Interviewer: How does a small helical binder hold on to a set of strands where greasy side chains lie among acidic and basic ones? The target is an SH3 domain-containing protein from Erythrobacteraceae, and the binder is a 63-residue minibinder.

The target sequence, possibly one domain of the protein, is: MSRQLSTFIALPALSLLAMPAQAQDDQNPYAVCAQMEDDAARLACFDSTYAEQVVVIAEHEERVATEREEIFGFRERDDEIERAAAEEAAVSATVSEVLRGNRRSQVFLLDNGQLWREIDGSTLRNRVREGWQATVTRHWSGAYEMRFEGRSGYLRVARLR

The starting design is: DPRDHDPAANAELDRSPDFRRFGRELREVLKEYGFEIDDGDPESASFQEFMKLARRAYRAMNR

Predicted structure:
Amino acid sequence: MSRQLSTFIALPALSLLAMPAQAQDDQNPYAVCAQMEDDAARLACFDSTYAEQVVVIAEHEERVATEREEIFGFRERDDEIERAAAEEAAVSATVSEVLRGNRRSQVFLLDNGQLWREIDGSTLRNRVREGWQATVTRHWSGAYEMRFEGRSGYLRVARLR
Amino acid sequence: DPRDHDPAANAELDRSPDFRRFGRELREVLKEYGFEIDDGDPESASFQEFMKLARRAYRAMNR
């Protein structure tokens, strides 16, 4: 009967509402400014659009950094999402709490809220203390190493939470 | 976080269902890795050290 009902069942179009295609028209926020004939109006349009874009970009960068911290140290997820840049990724924070277990095992709370556990393969022999400045890096092998400012060696670590 | 040093704030957190769930999950993981935590003696050093860590971690995640 009505062809319009079959056309409205185009579920791929609904899927595209969340897709980059709709965001591509928003990727050039200056396009409307470039079409203005009046020089003063065009300049004001570019200036205000630039001010807005500075905020938008800063908010995007903050979200990306937060997402990276949330997945950093969970080997399987980190490998899948950041494989190309993994050896350059790092987290720096202050050690806020240390829990010591048997067999030289240690758990660290960093002041960014991350919990890390020491695993086999560490080269640092000293006892870690609260207040130490730690940097955790991801090795080529997918392993994580925690180093401390002013000290040689590292702890091999795995993320708990 | 200044609440880490406030006994009343800690007592309130200890009663929170969400924190209790977090603490149970964390304790189970630590026990698997060989940490001894005396669940039956809340005054034990091992339990007190665990609770200090758990509270700080929970608050840091929920800042």
């Amino acid at each position: 009967m009505s062809r319009q009902l079959s056309t409205f069942i185009a579920l791929p179009a609904l899927s595209l509402l969340a897709m980059p295609a709709q965001a591509q028209d928003d990727q050039n926020p200056y396009a409307v400014c470039a079409q203005m004939e009046d020089d003063a109006a065009r300049l004001a349009c570019f200036d205000s659009t630039y001010a807005e874009q500075v905020v938008v970009i800063a908010e995007h960068e903050e979200r990306v950094a937060t997402e990276r911290e949330e997945i950093f140290g969970f080997r399987e997820r980190d490998d899948e999402i950041e494989r190309a840049a993994a050896e350059e990724a790092a987290v720096s924070a202050t050690v806020s709490e240390v829990l010591r277990g048997n067999r030289r095992s240690q758990v660290f709370l960093l002041d960014n809220g991350q919990l890390w556990r020491e695993i086999d393969g560490s080269t640092l022999r000293n006892r870690v203390r609260e207040g130490w400045q730690a940097t955790v890096t991801r090795h080529w092998s997918g392993a994580y190493e925690m180093r401390f400012e002013g000290r040689s060696g590292y702890l091999r670590v795995a993320r708990l939470r | 976080d200044p609440r880490d040093h406030d006994p009343a704030a800690n007592a309130e957190l200890d009663r929170s269902p969400d924190f209790r769930r977090f603490g149970r999950e964390l304790r189970e993981v630590l026990k698997e890795y060989g940490f001894e935590i005396d669940d039956g003696d809340p005054e034990s050093a091992s339990f007190q050290e665990f609770m200090k860590l758990a509270r700080r971690a929970y608050r840091a995640m929920n800042r």

Designer: It has to cover the nonpolar patches while leaving charged groups either a partner or access to water. The structures and binding effects here are all model predictions, and experiments might show something different.

Interviewer: With the starting design as the current lead, what does E to K at position 36 do?

Designer: It is predicted to be harmless, with no real gain, so the lead stays. In the binder's loop, E36 hydrogen-bonds to target N102, which lysine only grazes. That bond seems to contribute little.

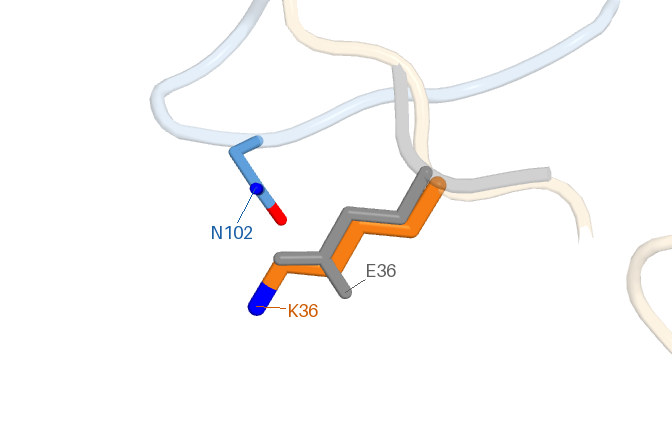
E to K at position 36 beside target N102, with the old side chain gray, the new one orange and target residues blue. Only one of the repeated predictions is pictured each time, with dashes for its possible hydrogen bonds; the text goes by what most predictions agree on, which may be fewer bonds.

Interviewer: What about Y to Q at position 33?

Designer: That is predicted to weaken binding. Y33, on the binder's second helix, rests against target R117 and L160, while glutamine has no reliable placement. The broad ring probably supplies a surface that a flexible amide cannot.

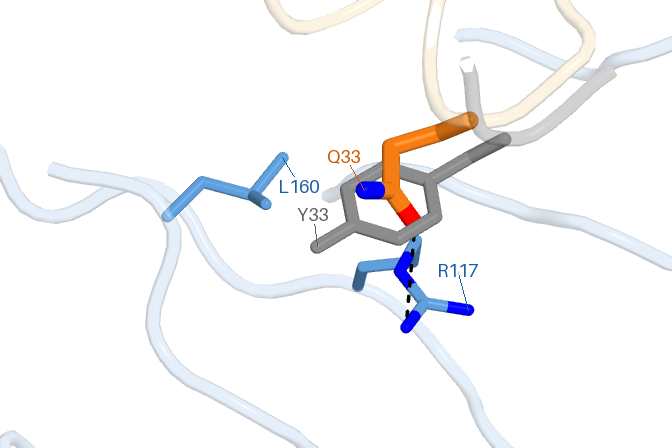
Y to Q at position 33, with target R117 and L160.

Interviewer: And G to S at position 34?

Designer: Predicted binding is essentially unchanged, and the edit is not kept. This loop glycine skims target N102 and R103. The serine mutant makes a backbone hydrogen bond to N102, with no evident benefit.

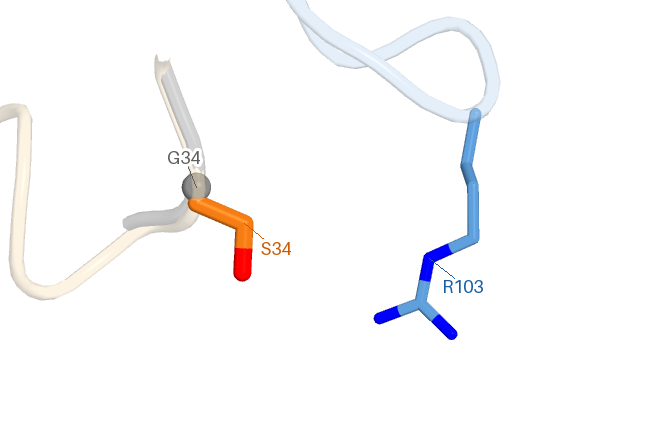
G to S at position 34, with target R103.

Interviewer: How does F to W at position 35 fare?

Designer: It is predicted to be harmful. From the binder's loop, F35 nestles against target L99, R100, G101, S105, Q106 and V107. Tryptophan cannot be placed with confidence, perhaps because its double ring is too large for that spot.

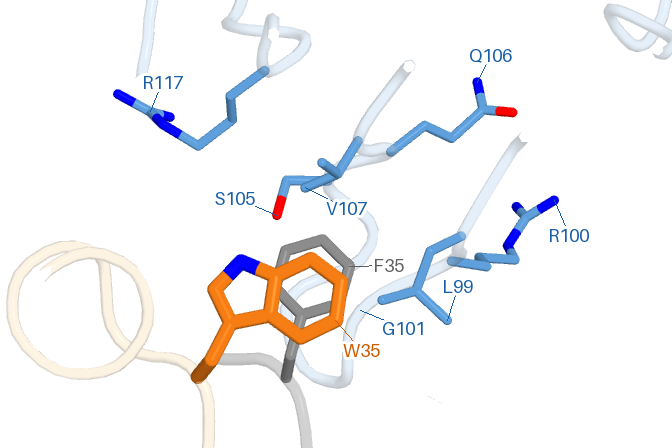
F to W at position 35, with target L99, R100, G101, S105, Q106, V107 and R117.

Interviewer: What happens with Y to S at position 33?

Designer: This edit is predicted to weaken binding. Serine has no well-defined pose and is probably too short to replace the ring against target R117 and L160. Like glutamine, it suggests that a polar group alone cannot stand in for tyrosine.

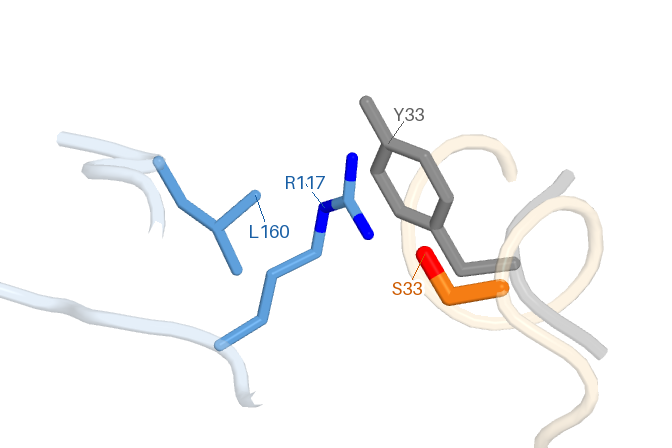
Y to S at position 33, with target R117 and L160.

Interviewer: And F to S at position 35?

Designer: That is also predicted to be harmful. Where serine would sit is uncertain, but it presumably leaves bare much of the surface that phenylalanine covers around target G101 and V107.

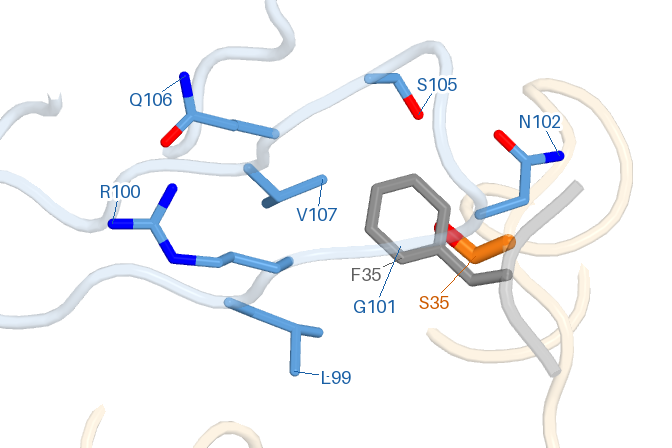
F to S at position 35, with target L99, R100, G101, N102, S105, Q106 and V107.

Interviewer: What does R to F at position 56 do?

Designer: The swap is predicted to weaken binding. R56, on the binder's third helix, forms salt bridges with target E97 and E130 and a hydrogen bond to the backbone of S96. A phenyl ring can supply neither kind of bond, which may be why it finds no clear position.

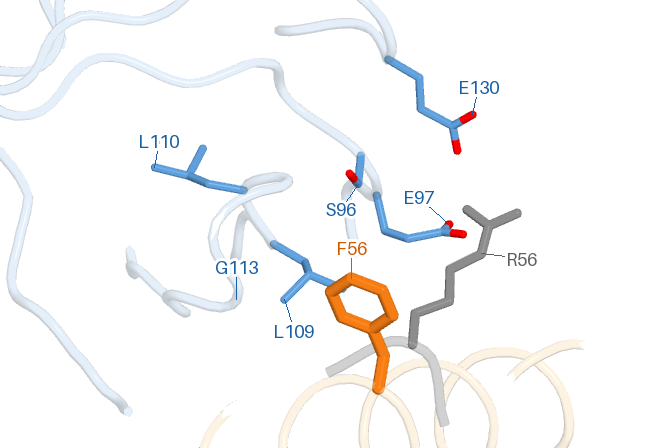
R to F at position 56, with target S96, E97, L109, L110, G113 and E130.

Interviewer: How about A to I at position 60?

Designer: It is predicted to strengthen binding greatly, and this mutant becomes the current lead. Alanine on the third helix hardly reaches target G113, whereas isoleucine lies against L109, D111 and G113. Binder R56 also gains contact with target L109. Filling this space apparently outweighs the losses: binder L30 leaves target V107, binder L53 leaves target L99, and binder K52 loses its salt bridge to target E130.

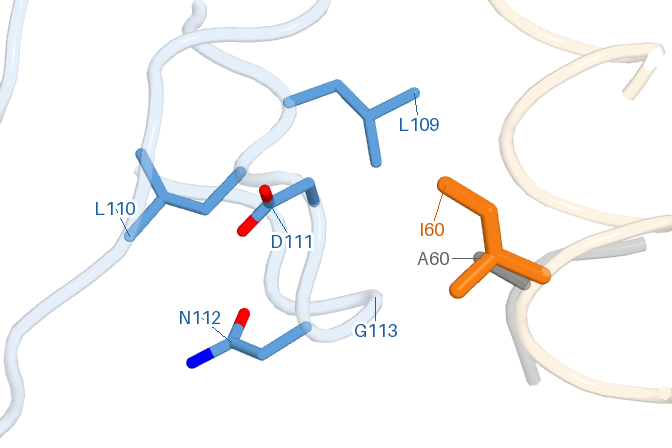
A to I at position 60, with target L109, L110, D111, N112 and G113.

Interviewer: On this new lead, what does F to S at position 35 do?

Designer: Here it is predicted to be very harmful. The ring's contacts along target L99 to G101 and S105 to V107 again give way to a serine of uncertain placement. Better packing from the third helix does not seem to make the loop dispensable.

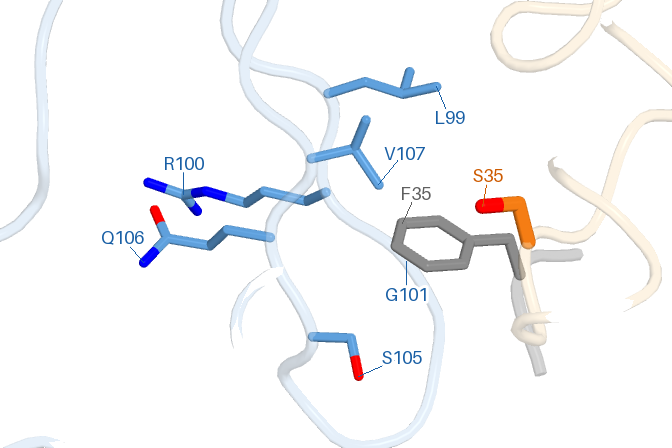
F to S at position 35, with target L99, R100, G101, S105, Q106 and V107.

Interviewer: And K to E at position 52?

Designer: The reversal is predicted to weaken binding sharply. K52, on the third helix, lies against target E97 and forms a salt bridge with it. Glutamate puts two negative charges together, so repulsion is the likely cause. The mutant gains a salt bridge from binder E25 to target R161, and binder L53 returns to target L99, but these do not rescue it.

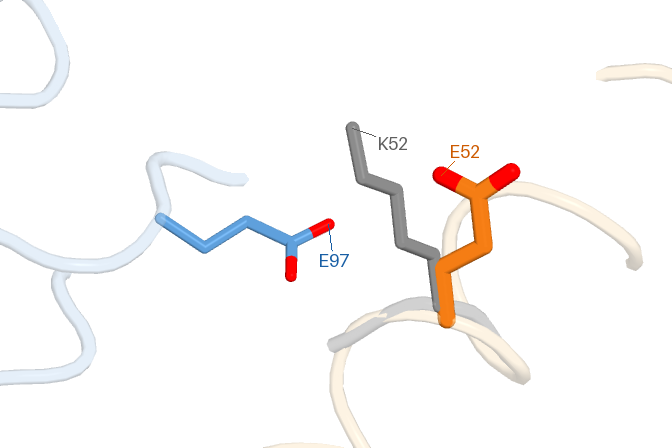
K to E at position 52, with target E97.

Interviewer: What comes of I to Y at position 60?

Designer: It is predicted to be harmful. Tyrosine keeps the contacts with target L109, D111 and G113 and adds both packing and a hydrogen bond at S96, while binder K52 regains target E130. The contacts do not explain the decline.

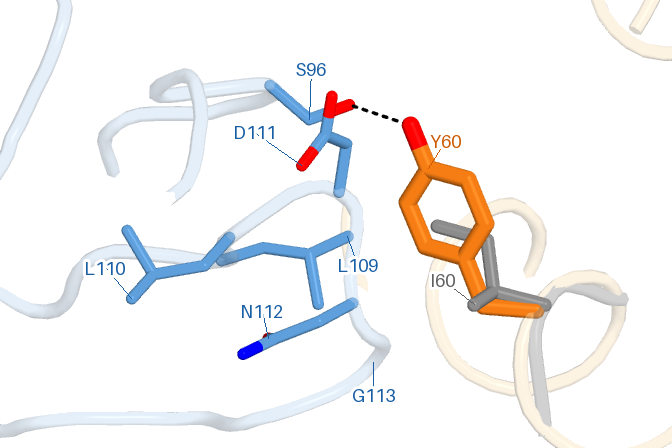
I to Y at position 60, with target S96, L109, L110, D111, N112 and G113.

Interviewer: What about M to R at position 61?

Designer: This edit is predicted to be helpful, and it joins I60 in the current lead. Methionine, late in the third helix, only brushes target G113, L115 and R161. Arginine settles against G113 and R161 and hydrogen-bonds to the backbone of both, and binder I60 now reaches target N112. Those gains seem to offset the nearby positive charge of target R159.

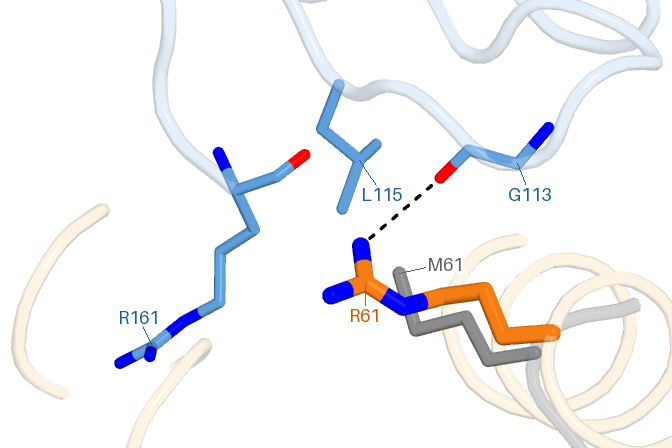
M to R at position 61, with target G113, L115 and R161.

Interviewer: And I to A at position 60?

Designer: Going back is predicted to weaken binding greatly. Alanine makes only glancing contact with target D111, N112 and G113, and both it and binder R56 lose target L109. Binder A57 picks up target L115, which does not compensate. Isoleucine's bulk appears to matter even with R61 present.

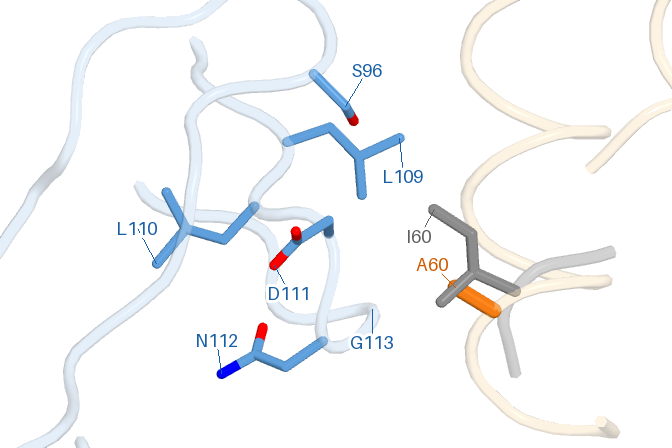
I to A at position 60, with target S96, L109, L110, D111, N112 and G113.

Interviewer: How does F to Q at position 35 turn out?

Designer: It is predicted to be harmful. Of the whole target patch under the ring, glutamine retains only V107, and that reduced coverage is the likely cost. Elsewhere, binder I60 loses target N112, and binder R61 is no longer close to target R159.

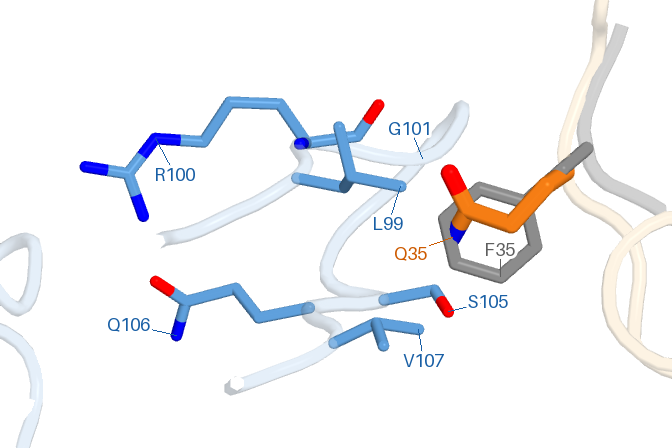
F to Q at position 35, with target L99, R100, G101, S105, Q106 and V107.

Interviewer: And F to N at position 35?

Designer: That is predicted to weaken binding severely. Asparagine trades all of the ring's packing for a hydrogen bond to the backbone of target S105. It may fare worse than glutamine because, being shorter, it does not even lean on V107.

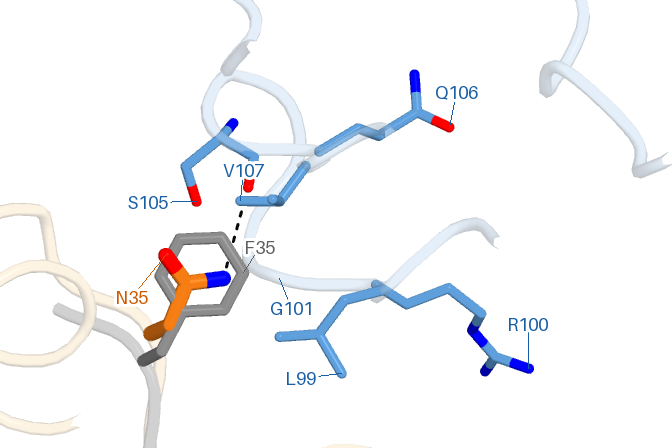
F to N at position 35, with target L99, R100, G101, S105, Q106 and V107.

Interviewer: What does V to T at position 29 do?

Designer: It is predicted to strengthen binding, and the edit is carried forward. Valine, on the second helix, scarcely meets target L160 and R161. Threonine has a similar shape but replaces a methyl with a hydroxyl, and its new hydrogen bond to R161 plausibly explains the gain. Binder R56 also packs against target E97, while binder F35 loses target L99.

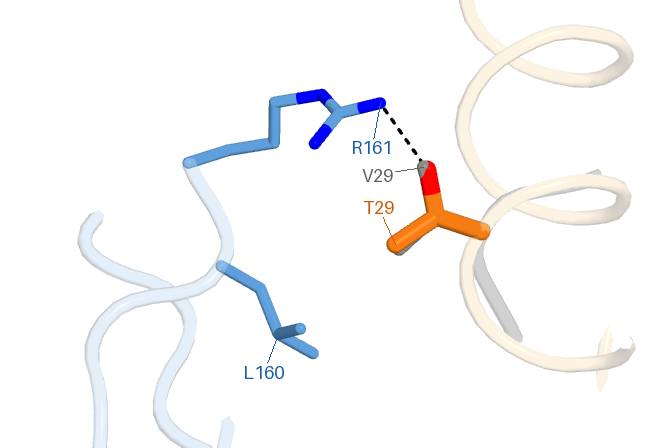
V to T at position 29, with target L160 and R161.

Interviewer: Which design ranks best overall?

Designer: The mutant combining A to I at position 60, M to R at position 61 and V to T at position 29. It is predicted to bind far better than the start, and its interface is modelled with confidence.

Its sequence is: DPRDHDPAANAELDRSPDFRRFGRELRETLKEYGFEIDDGDPESASFQEFMKLARRAYRIRNR

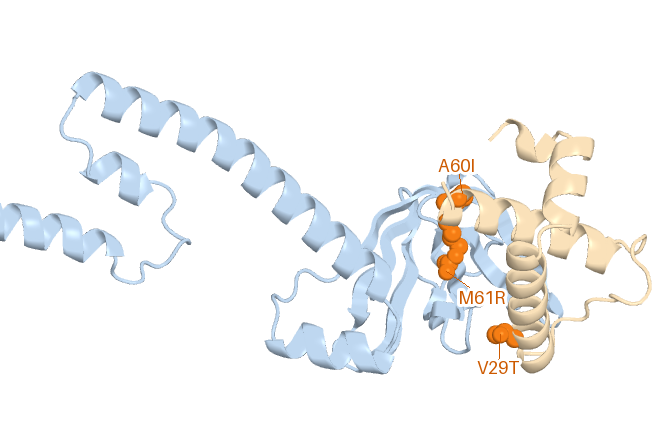
The whole final complex, with the target pale blue, the binder pale orange and the side chains that differ from the start as orange spheres.

Interviewer: So what does this target want from a binder?

Designer: The predictions favor well-fitted packing at three binder positions: phenylalanine at 35 over the strands around target G101 and V107, tyrosine at 33 against target R117 and L160, and isoleucine at 60 beside target L109 and G113. Around these, they favor positive side chains at binder positions 52 and 56, facing the acidic patch of target E97 and E130. They also favor hydrogen bonds from arginine at 61 to the backbone of target G113 and R161, and from threonine at 29 to target R161. Binder positions 34 and 36 tolerate the one edit tried at each.

They disfavor small or polar replacements for the rings at 33 and 35, an acid at 52, phenylalanine at 56 and alanine at 60. Extra bulk has limits too, since tryptophan at 35 and tyrosine at 60 are both predicted to weaken binding.